Our target was a FAS1-like dehydratase domain-containing protein from Gordonia, or possibly one domain of it: MDSLVEGLSYAIDDVVVDPEHVAEFSAILGAPDDVVPPSYFNVVLMGVVREFVMSGAVPHHGVVHTAEAATYKRTLRLGEVVSTTLEVTTVRRRAGAVQVVTTTTVSAPDEPEIAVVTTTIAFEEEGAAADE

Our starting binder was this nanobody: EVQLVESGGGLVQAGGFLRLSCELRGSTFEGYAMAWFRQAPGKEREFVAGMLDSADYAEFVKGRFTISRDNAKSTVYLQMSSLKPEDTAIYFCARGFFPFLSPADWFYDYWGRGTQVTVSS

Structure prediction before any mutation:
Amino acid sequence: MDSLVEGLSYAIDDVVVDPEHVAEFSAILGAPDDVVPPSYFNVVLMGVVREFVMSGAVPHHGVVHTAEAATYKRTLRLGEVVSTTLEVTTVRRRAGAVQVVTTTTVSAPDEPEIAVVTTTIAFEEEGAAADE
Amino acid sequence: EVQLVESGGGLVQAGGFLRLSCELRGSTFEGYAMAWFRQAPGKEREFVAGMLDSADYAEFVKGRFTISRDNAKSTVYLQMSSLKPEDTAIYFCARGFFPFLSPADWFYDYWGRGTQVTVSS
């Protein structure tokens, strides 16, 4: 599906930082159970990333993750309800390769950018030759 | 509410085989990456095999184990053959979603409680 364009976006609201799940997740990491570990942002963002990938905008394999940058203003709080978005901010096509930059944001009421994660991926368009 | 339930573990002789199953309950299954990890006493949990569309395997099990999935049953399987005593461990199922990395580096948000596999000499 050739829906991959700059400005393509996805949003999931009402994402709960569930205390029971945080406790289970923290136990796996060996982390304290009285604070939300910073890596829990990935749990919260998984839904919107999944919507992007499962839309067919990018292939499910043969994708190289080339860069990631993240800014976190604070950690998540137990029981907190947040909103998430993912926006395709850059699509660049060159010689059969596609580079995509996404910007993913976690927000809460009156806090528009608790976390901002910029991810760069690349993949070859269908039919491009691969050396391996 | 989201649960991963492993089964199929047990005691087996070296050279034998087992088939582990892991059912995802309380969530959509198709489109999630599924993986198997194991942990032997006194060791860190280690990746065994994982898949979304295609499978990837830890080097120590290549050629002996096969991961597969059945979306209609919301179940992922680990077919284990040519088992060795060093395969003795608790085997854990995990769900994740981050298909842009290798399975060993995928992010996993839910884990099963594990099923014991014991391989006797």

The site was largely helical. It ran from the target's His21, Phe25 and Ile28, across a mostly hydrophobic stretch from Asn42 to Met54 that included the charged Arg50, to a loop bearing His60 and strands bearing His65 and Ile121. The nanobody met Arg50 with CDR1, His60 with CDR2, and much of the rest with CDR3. Residues are numbered sequentially along each chain, with no antibody scheme.

All the structures and outcomes here were predicted by computer, and none was measured. Each step was made on the best design so far, called the reference, and compared with it.

We begin with E30W in CDR1 and F97Y in CDR3, which together ranked worse than the starting nanobody. Trp30 kept the backbone hydrogen bond that Glu30 had made to the target's Arg50, and added packing on Met54. Tyr97 lay where Phe97 had, against the target's Met46, Val49, Arg50 and Val53, but no longer reached Met54. A hydroxyl may have suited that greasy patch poorly, or losing an acid near Arg50 may have mattered.

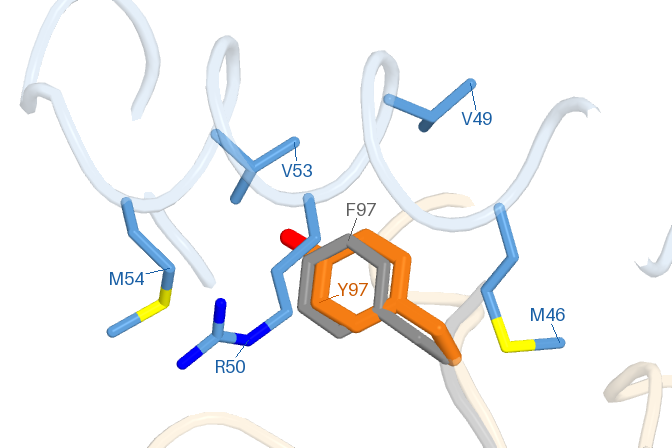
F97Y beside the target's Met46, Val49, Arg50, Val53 and Met54, with the old side chain gray, the new one orange and target residues blue. Dashes in these pictures mark polar contacts in a single prediction; the text goes by what most predictions agree on, which may be fewer bonds.

The next step, D109A in CDR3, scored far below the reference. Asp109 had packed on the target's Val43 and Met46 and made a backbone hydrogen bond to His21. With alanine, the nanobody could no longer be placed reliably. Since alanine can make the same backbone bonds, the aspartate side chain may have been holding the loop in shape.

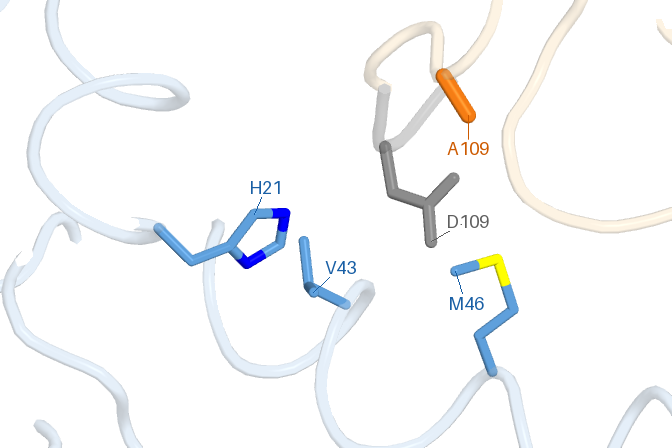
D109A with the target's His21, Val43 and Met46.

F107T, also in CDR3, ranked better and became the reference. Phe107 had rested on the target's Phe25, Asn42, Val43 and Met46, and threonine gave up only Phe25. The ring was evidently dispensable, and a small polar side chain may have sat more comfortably beside Asn42.

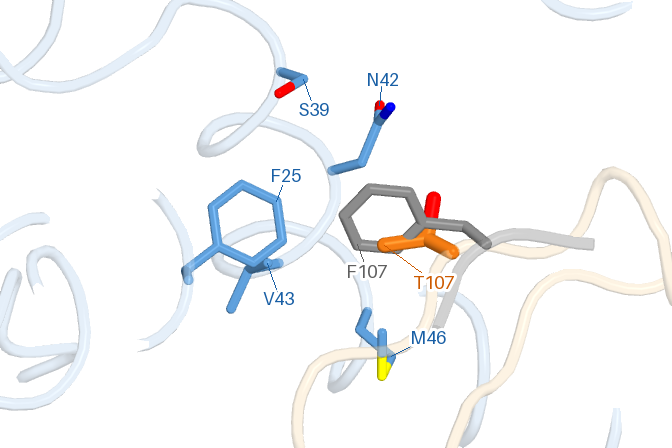
F107T among the target's Phe25, Ser39, Asn42, Val43 and Met46.

F97W with T107V was expected to hurt considerably. Val107 touched the same target residues as threonine, though it had no hydroxyl to offer. Trp97 held on to the target's Met46 and Val49 and reached Asn42, but left Arg50, Val53 and Met54. Perhaps the larger ring could not fit the old position, but the two mutations could not be judged separately.

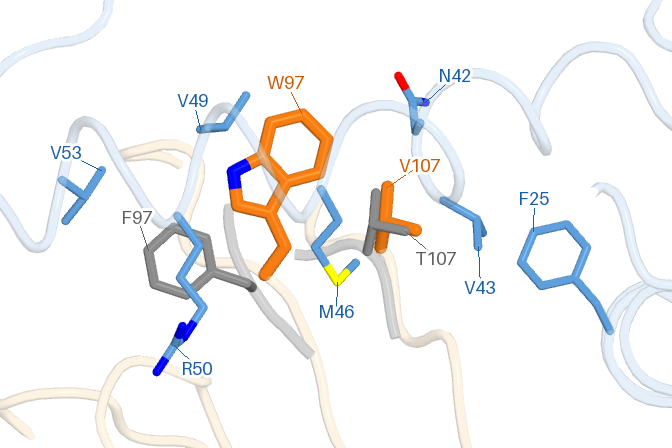
F97W and T107V with target residues including Asn42, Val43, Met46, Val49 and Arg50.

F97I scored above the reference and was carried forward alongside F107T. Isoleucine stayed on the target's Met46, Val49 and Arg50 while releasing Val53 and Met54. The binder's Phe100 also came off Val53, and its Thr107 off Met46. So the gain did not come from wider contact. A compact, branched hydrophobe may simply have fitted this helix face better than a ring.

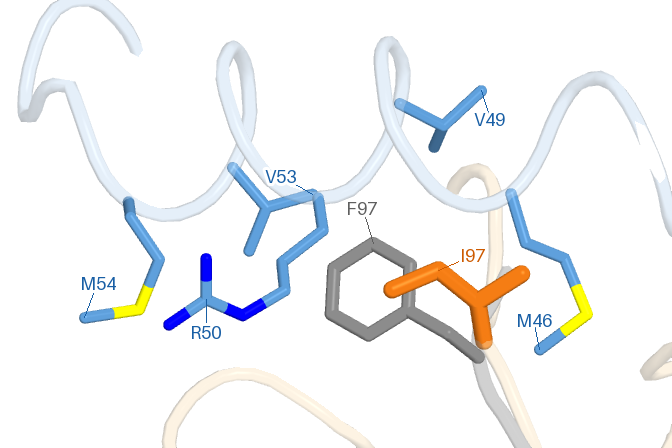
F97I against the target's Met46, Val49, Arg50, Val53 and Met54.

Then came D109E and Y110G, a CDR3 pair that ranked far worse. In the reference, Asp109 and Tyr110 both met the target's His21, with Asp109 also lying on Val43 and Met46. The variant gave no dependable complex. Lengthening the acid while swapping its aromatic neighbour for flexible glycine could have unsettled this end of the loop.

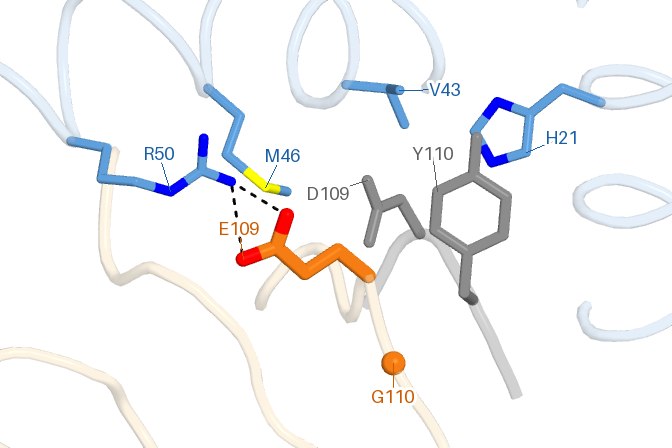
D109E and Y110G near the target's His21, Val43, Met46 and Arg50.

In CDR1, G31R scored well below the reference. Gly31 had only grazed the target's Arg50 and Met54. Arginine packed on Met54, but brought its positive charge close to that of Arg50, so repulsion was a plausible cause. The binder's Glu30 lost its hydrogen bond to Arg50, Ile97 left Val49, and Thr107 lost a hydrogen bond it had been making to Asn42. New packing by the binder's Phe98 and Phe100 did not compensate.

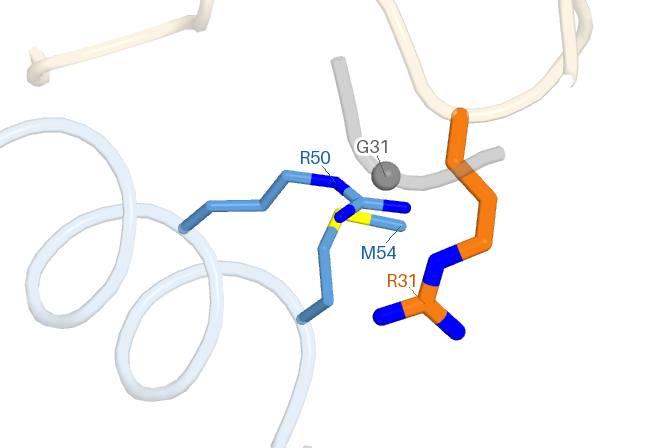
G31R next to the target's Arg50 and Met54.

Y110P was expected to hurt badly. Tyr110 had leaned on the target's His21, and with proline no trustworthy binding position emerged. Proline removes the aromatic ring, restricts the backbone and lacks an amide hydrogen, any of which might have disturbed this stretch of CDR3.

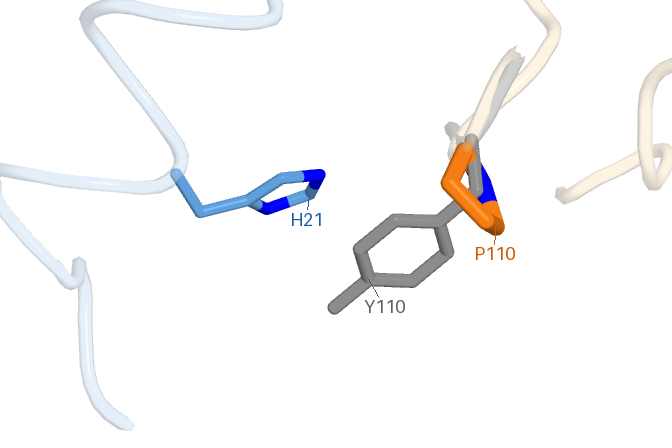
Y110P by the target's His21, with the variant laid onto the earlier design's pose.

Combining G31Y with I97W gave a design that ranked much worse. Tyr31 reached the target's Met54 and His60, beyond glycine's range, while Trp97 kept Met46 and Val49 but lost Arg50. Other contacts shifted too: the binder's Thr28 gained a hydrogen bond to Arg50, its Asp53 lost one to His60, and its Tyr32 left Met46. The added bulk may have pushed the nanobody out of its earlier fit.

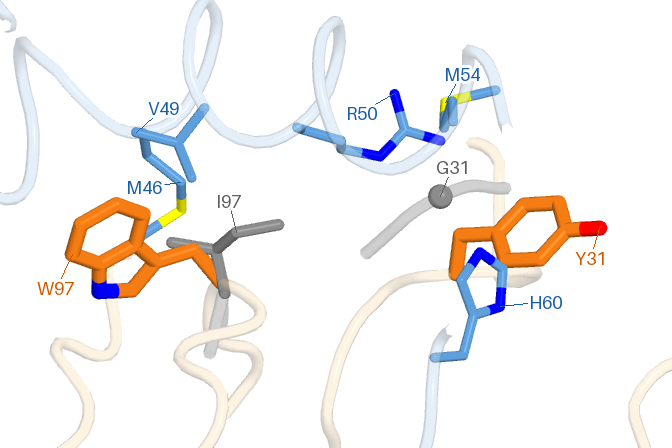
G31Y and I97W with the target's Met46, Val49, Arg50, Met54 and His60.

Within CDR3, I97F plus D105I fell far below the reference. Asp105 had made no lasting contact, whereas Ile105 packed on the target's Ile28. But Phe97 now touched only Met46, giving up Val49 and Arg50, and the binder's Phe100 slipped off Val58. Phenylalanine had already ranked below isoleucine at 97, though the mutation at 105 may have added to the cost.

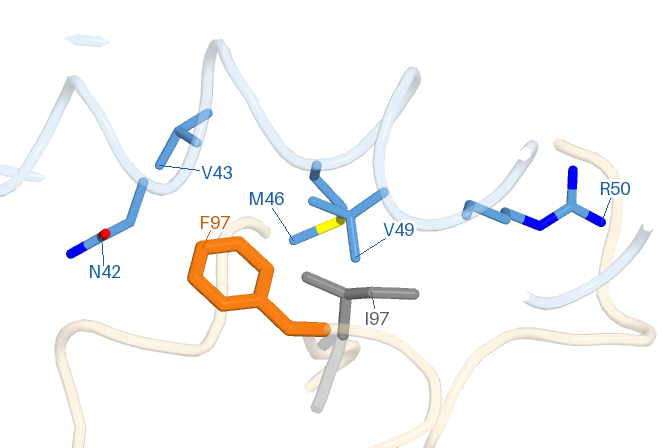
I97F beside the target's Asn42, Val43, Met46, Val49 and Arg50.

T28V in CDR1 with F100W in CDR3 ranked better, and both joined the reference. Val28 packed on the target's Arg50 as threonine had. Phe100 had lain against the target's Val58, Val63 and Ile121. Tryptophan kept these, added Phe52 and Val53, and hydrogen bonded to the backbone of Pro59. Meanwhile the binder's Thr107 traded its bond to Asn42 for packing on Val43 and Met46. A broad ring with an NH donor seemed well suited to a hydrophobic pocket edged by backbone, although its effect was not isolated from that of Val28.

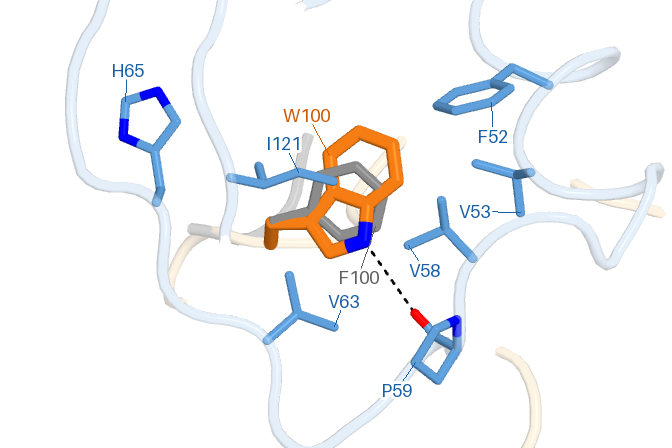
F100W among the target's Phe52, Val53, Val58, Pro59, Val63, His65 and Ile121.

In CDR2, L52K was expected to hurt. Leu52 had packed on the target's His60, which lysine scarcely brushed. The binder's Trp100 also lost Val58 and its bond to Pro59, despite some new contacts elsewhere in CDR3. Leucine may have helped seat the nanobody against this target loop in a way that a flexible, charged chain could not.

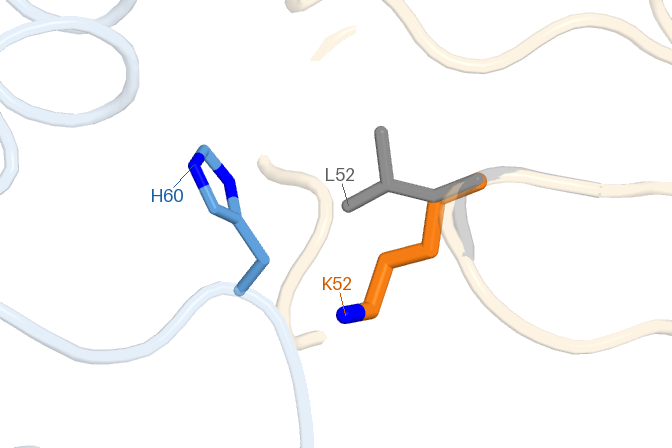
L52K by the target's His60, with the old binder laid onto the new pose.

G96L, near the start of CDR3, ranked far worse. Gly96 had been only just in touch with the target's Met46, and the leucine variant had no convincing placement. There may have been no room for a side chain, or the loop may have needed a backbone shape that glycine adopts easily.

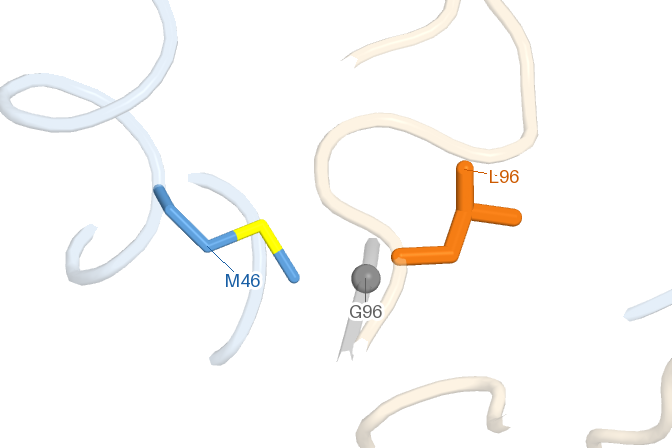
G96L beside the target's Met46.

The pair I97L and Y110N scored far below the reference. Leu97 retained only the target's Met46, losing Val49 and Arg50, and Asn110 hardly met His21, where tyrosine had packed. Further along the site, the binder's Trp100 lost Phe52 and its Pro59 bond, and Leu101 left His65. Leucine is the same size as isoleucine, so branching might have mattered at 97, but losing the tyrosine could also explain the result.

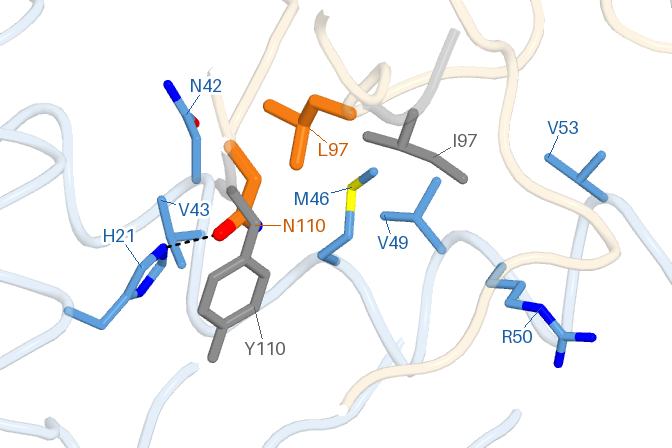
I97L and Y110N with target residues including His21, Met46, Val49 and Arg50.

D109E with Y110W also ranked much worse. Glu109 preserved aspartate's backbone bond to the target's His21 and its packing on Val43 and Met46, while Trp110 packed on His21 as tyrosine had. The binder's Thr107 shifted from Val43 toward Phe25 and bonded to Asn42. These modest differences did not explain so large a drop.

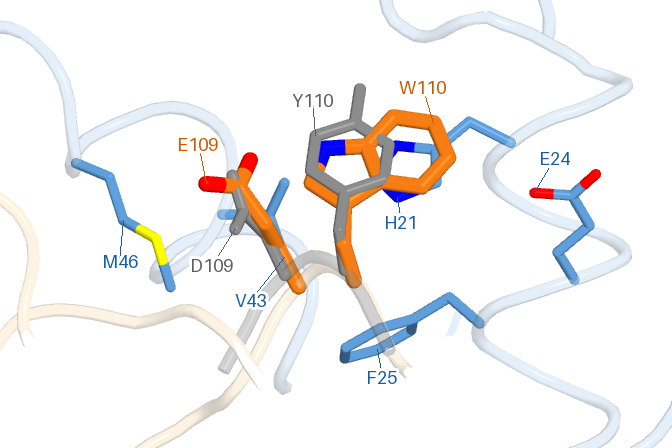
D109E and Y110W near the target's His21, Glu24, Phe25, Val43 and Met46.

Y108W in CDR3 scored below the reference. Neither ring did more than skim the target's Phe25. The binder's Ile97 gained Val53, and its Thr107 exchanged Met46 packing for a bond to Asn42. The contacts offered no clear cause, so the effect may have come through the loop's own shape.

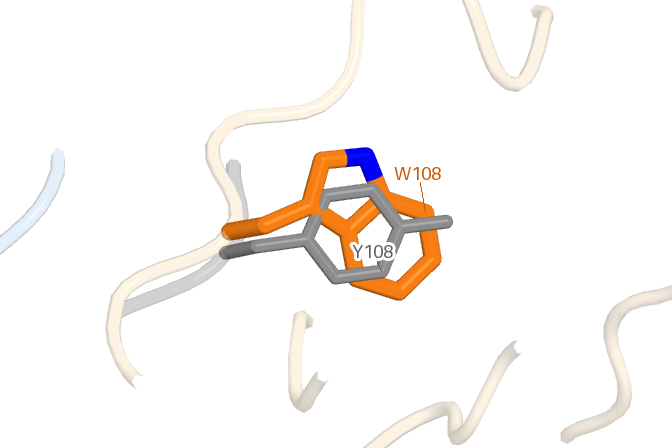
Y108W, with no target residue close enough to be drawn.

W100F and T107F, restoring two original phenylalanines, were expected to hurt. Phe100 kept the target's Val58, Val63 and Ile121, but lost Phe52, Val53 and the bond to Pro59. Phe107 reached Phe25 again, and the binder's Tyr110 regained a hydrogen bond to His21. The result agreed with the earlier steps at both positions, without showing which mattered more.

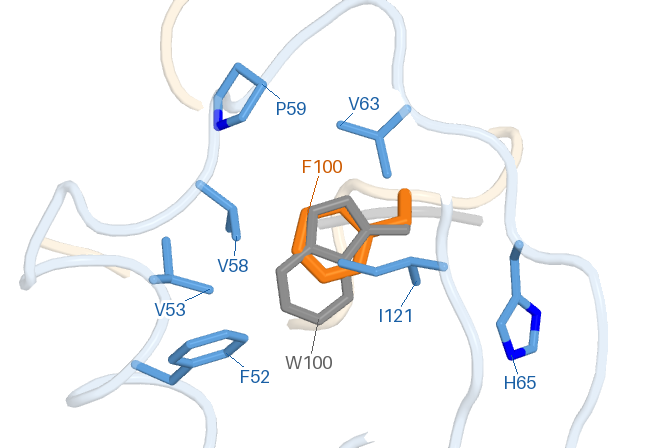
W100F among the target's Phe52, Val53, Val58, Pro59, Val63, His65 and Ile121.

The best design overall carried T28V, F97I, F100W and F107T. It ranked far better than the start and had a confidently predicted interface: EVQLVESGGGLVQAGGFLRLSCELRGSVFEGYAMAWFRQAPGKEREFVAGMLDSADYAEFVKGRFTISRDNAKSTVYLQMSSLKPEDTAIYFCARGIFPWLSPADWTYDYWGRGTQVTVSS

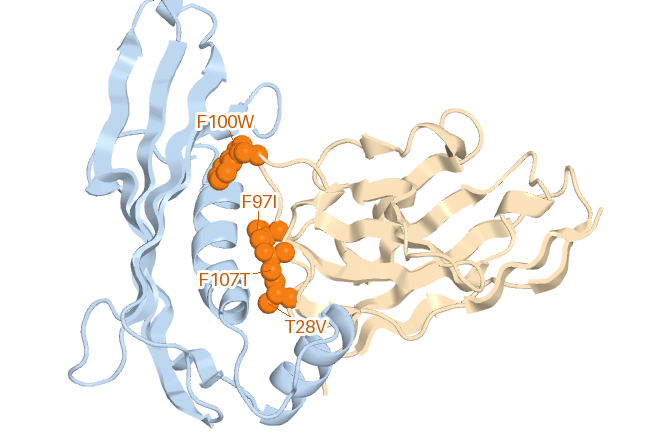
The whole final complex, with the target pale blue, the binder pale orange and the side chains that differ from the start as orange spheres.

So what did this target want from a binder? The predictions favored a CDR3 whose side chains were sized to each part of the site. That meant compact, branched isoleucine at 97 against the target's Met46, Val49 and Arg50, and small threonine at 107 beside Asn42, Val43 and Met46. Each of those ranked better as a single mutation. Tryptophan at 100, favored in company with Val28, filled the hydrophobic pocket lined by the target's Phe52, Val53, Val58, Val63 and Ile121, and offered a hydrogen bond to its edge.

The predictions also favored keeping the binder's Asp109 and Tyr110 at the target's His21, since every variant that altered either ranked far worse. They favored leucine at 52 against His60, tyrosine at 108, and glycine at 31 and 96. The things to avoid were positive charge near the target's Arg50, bulk in place of those glycines, and probably aromatic rings at 97. Touching more of the target was no guarantee of stronger predicted binding.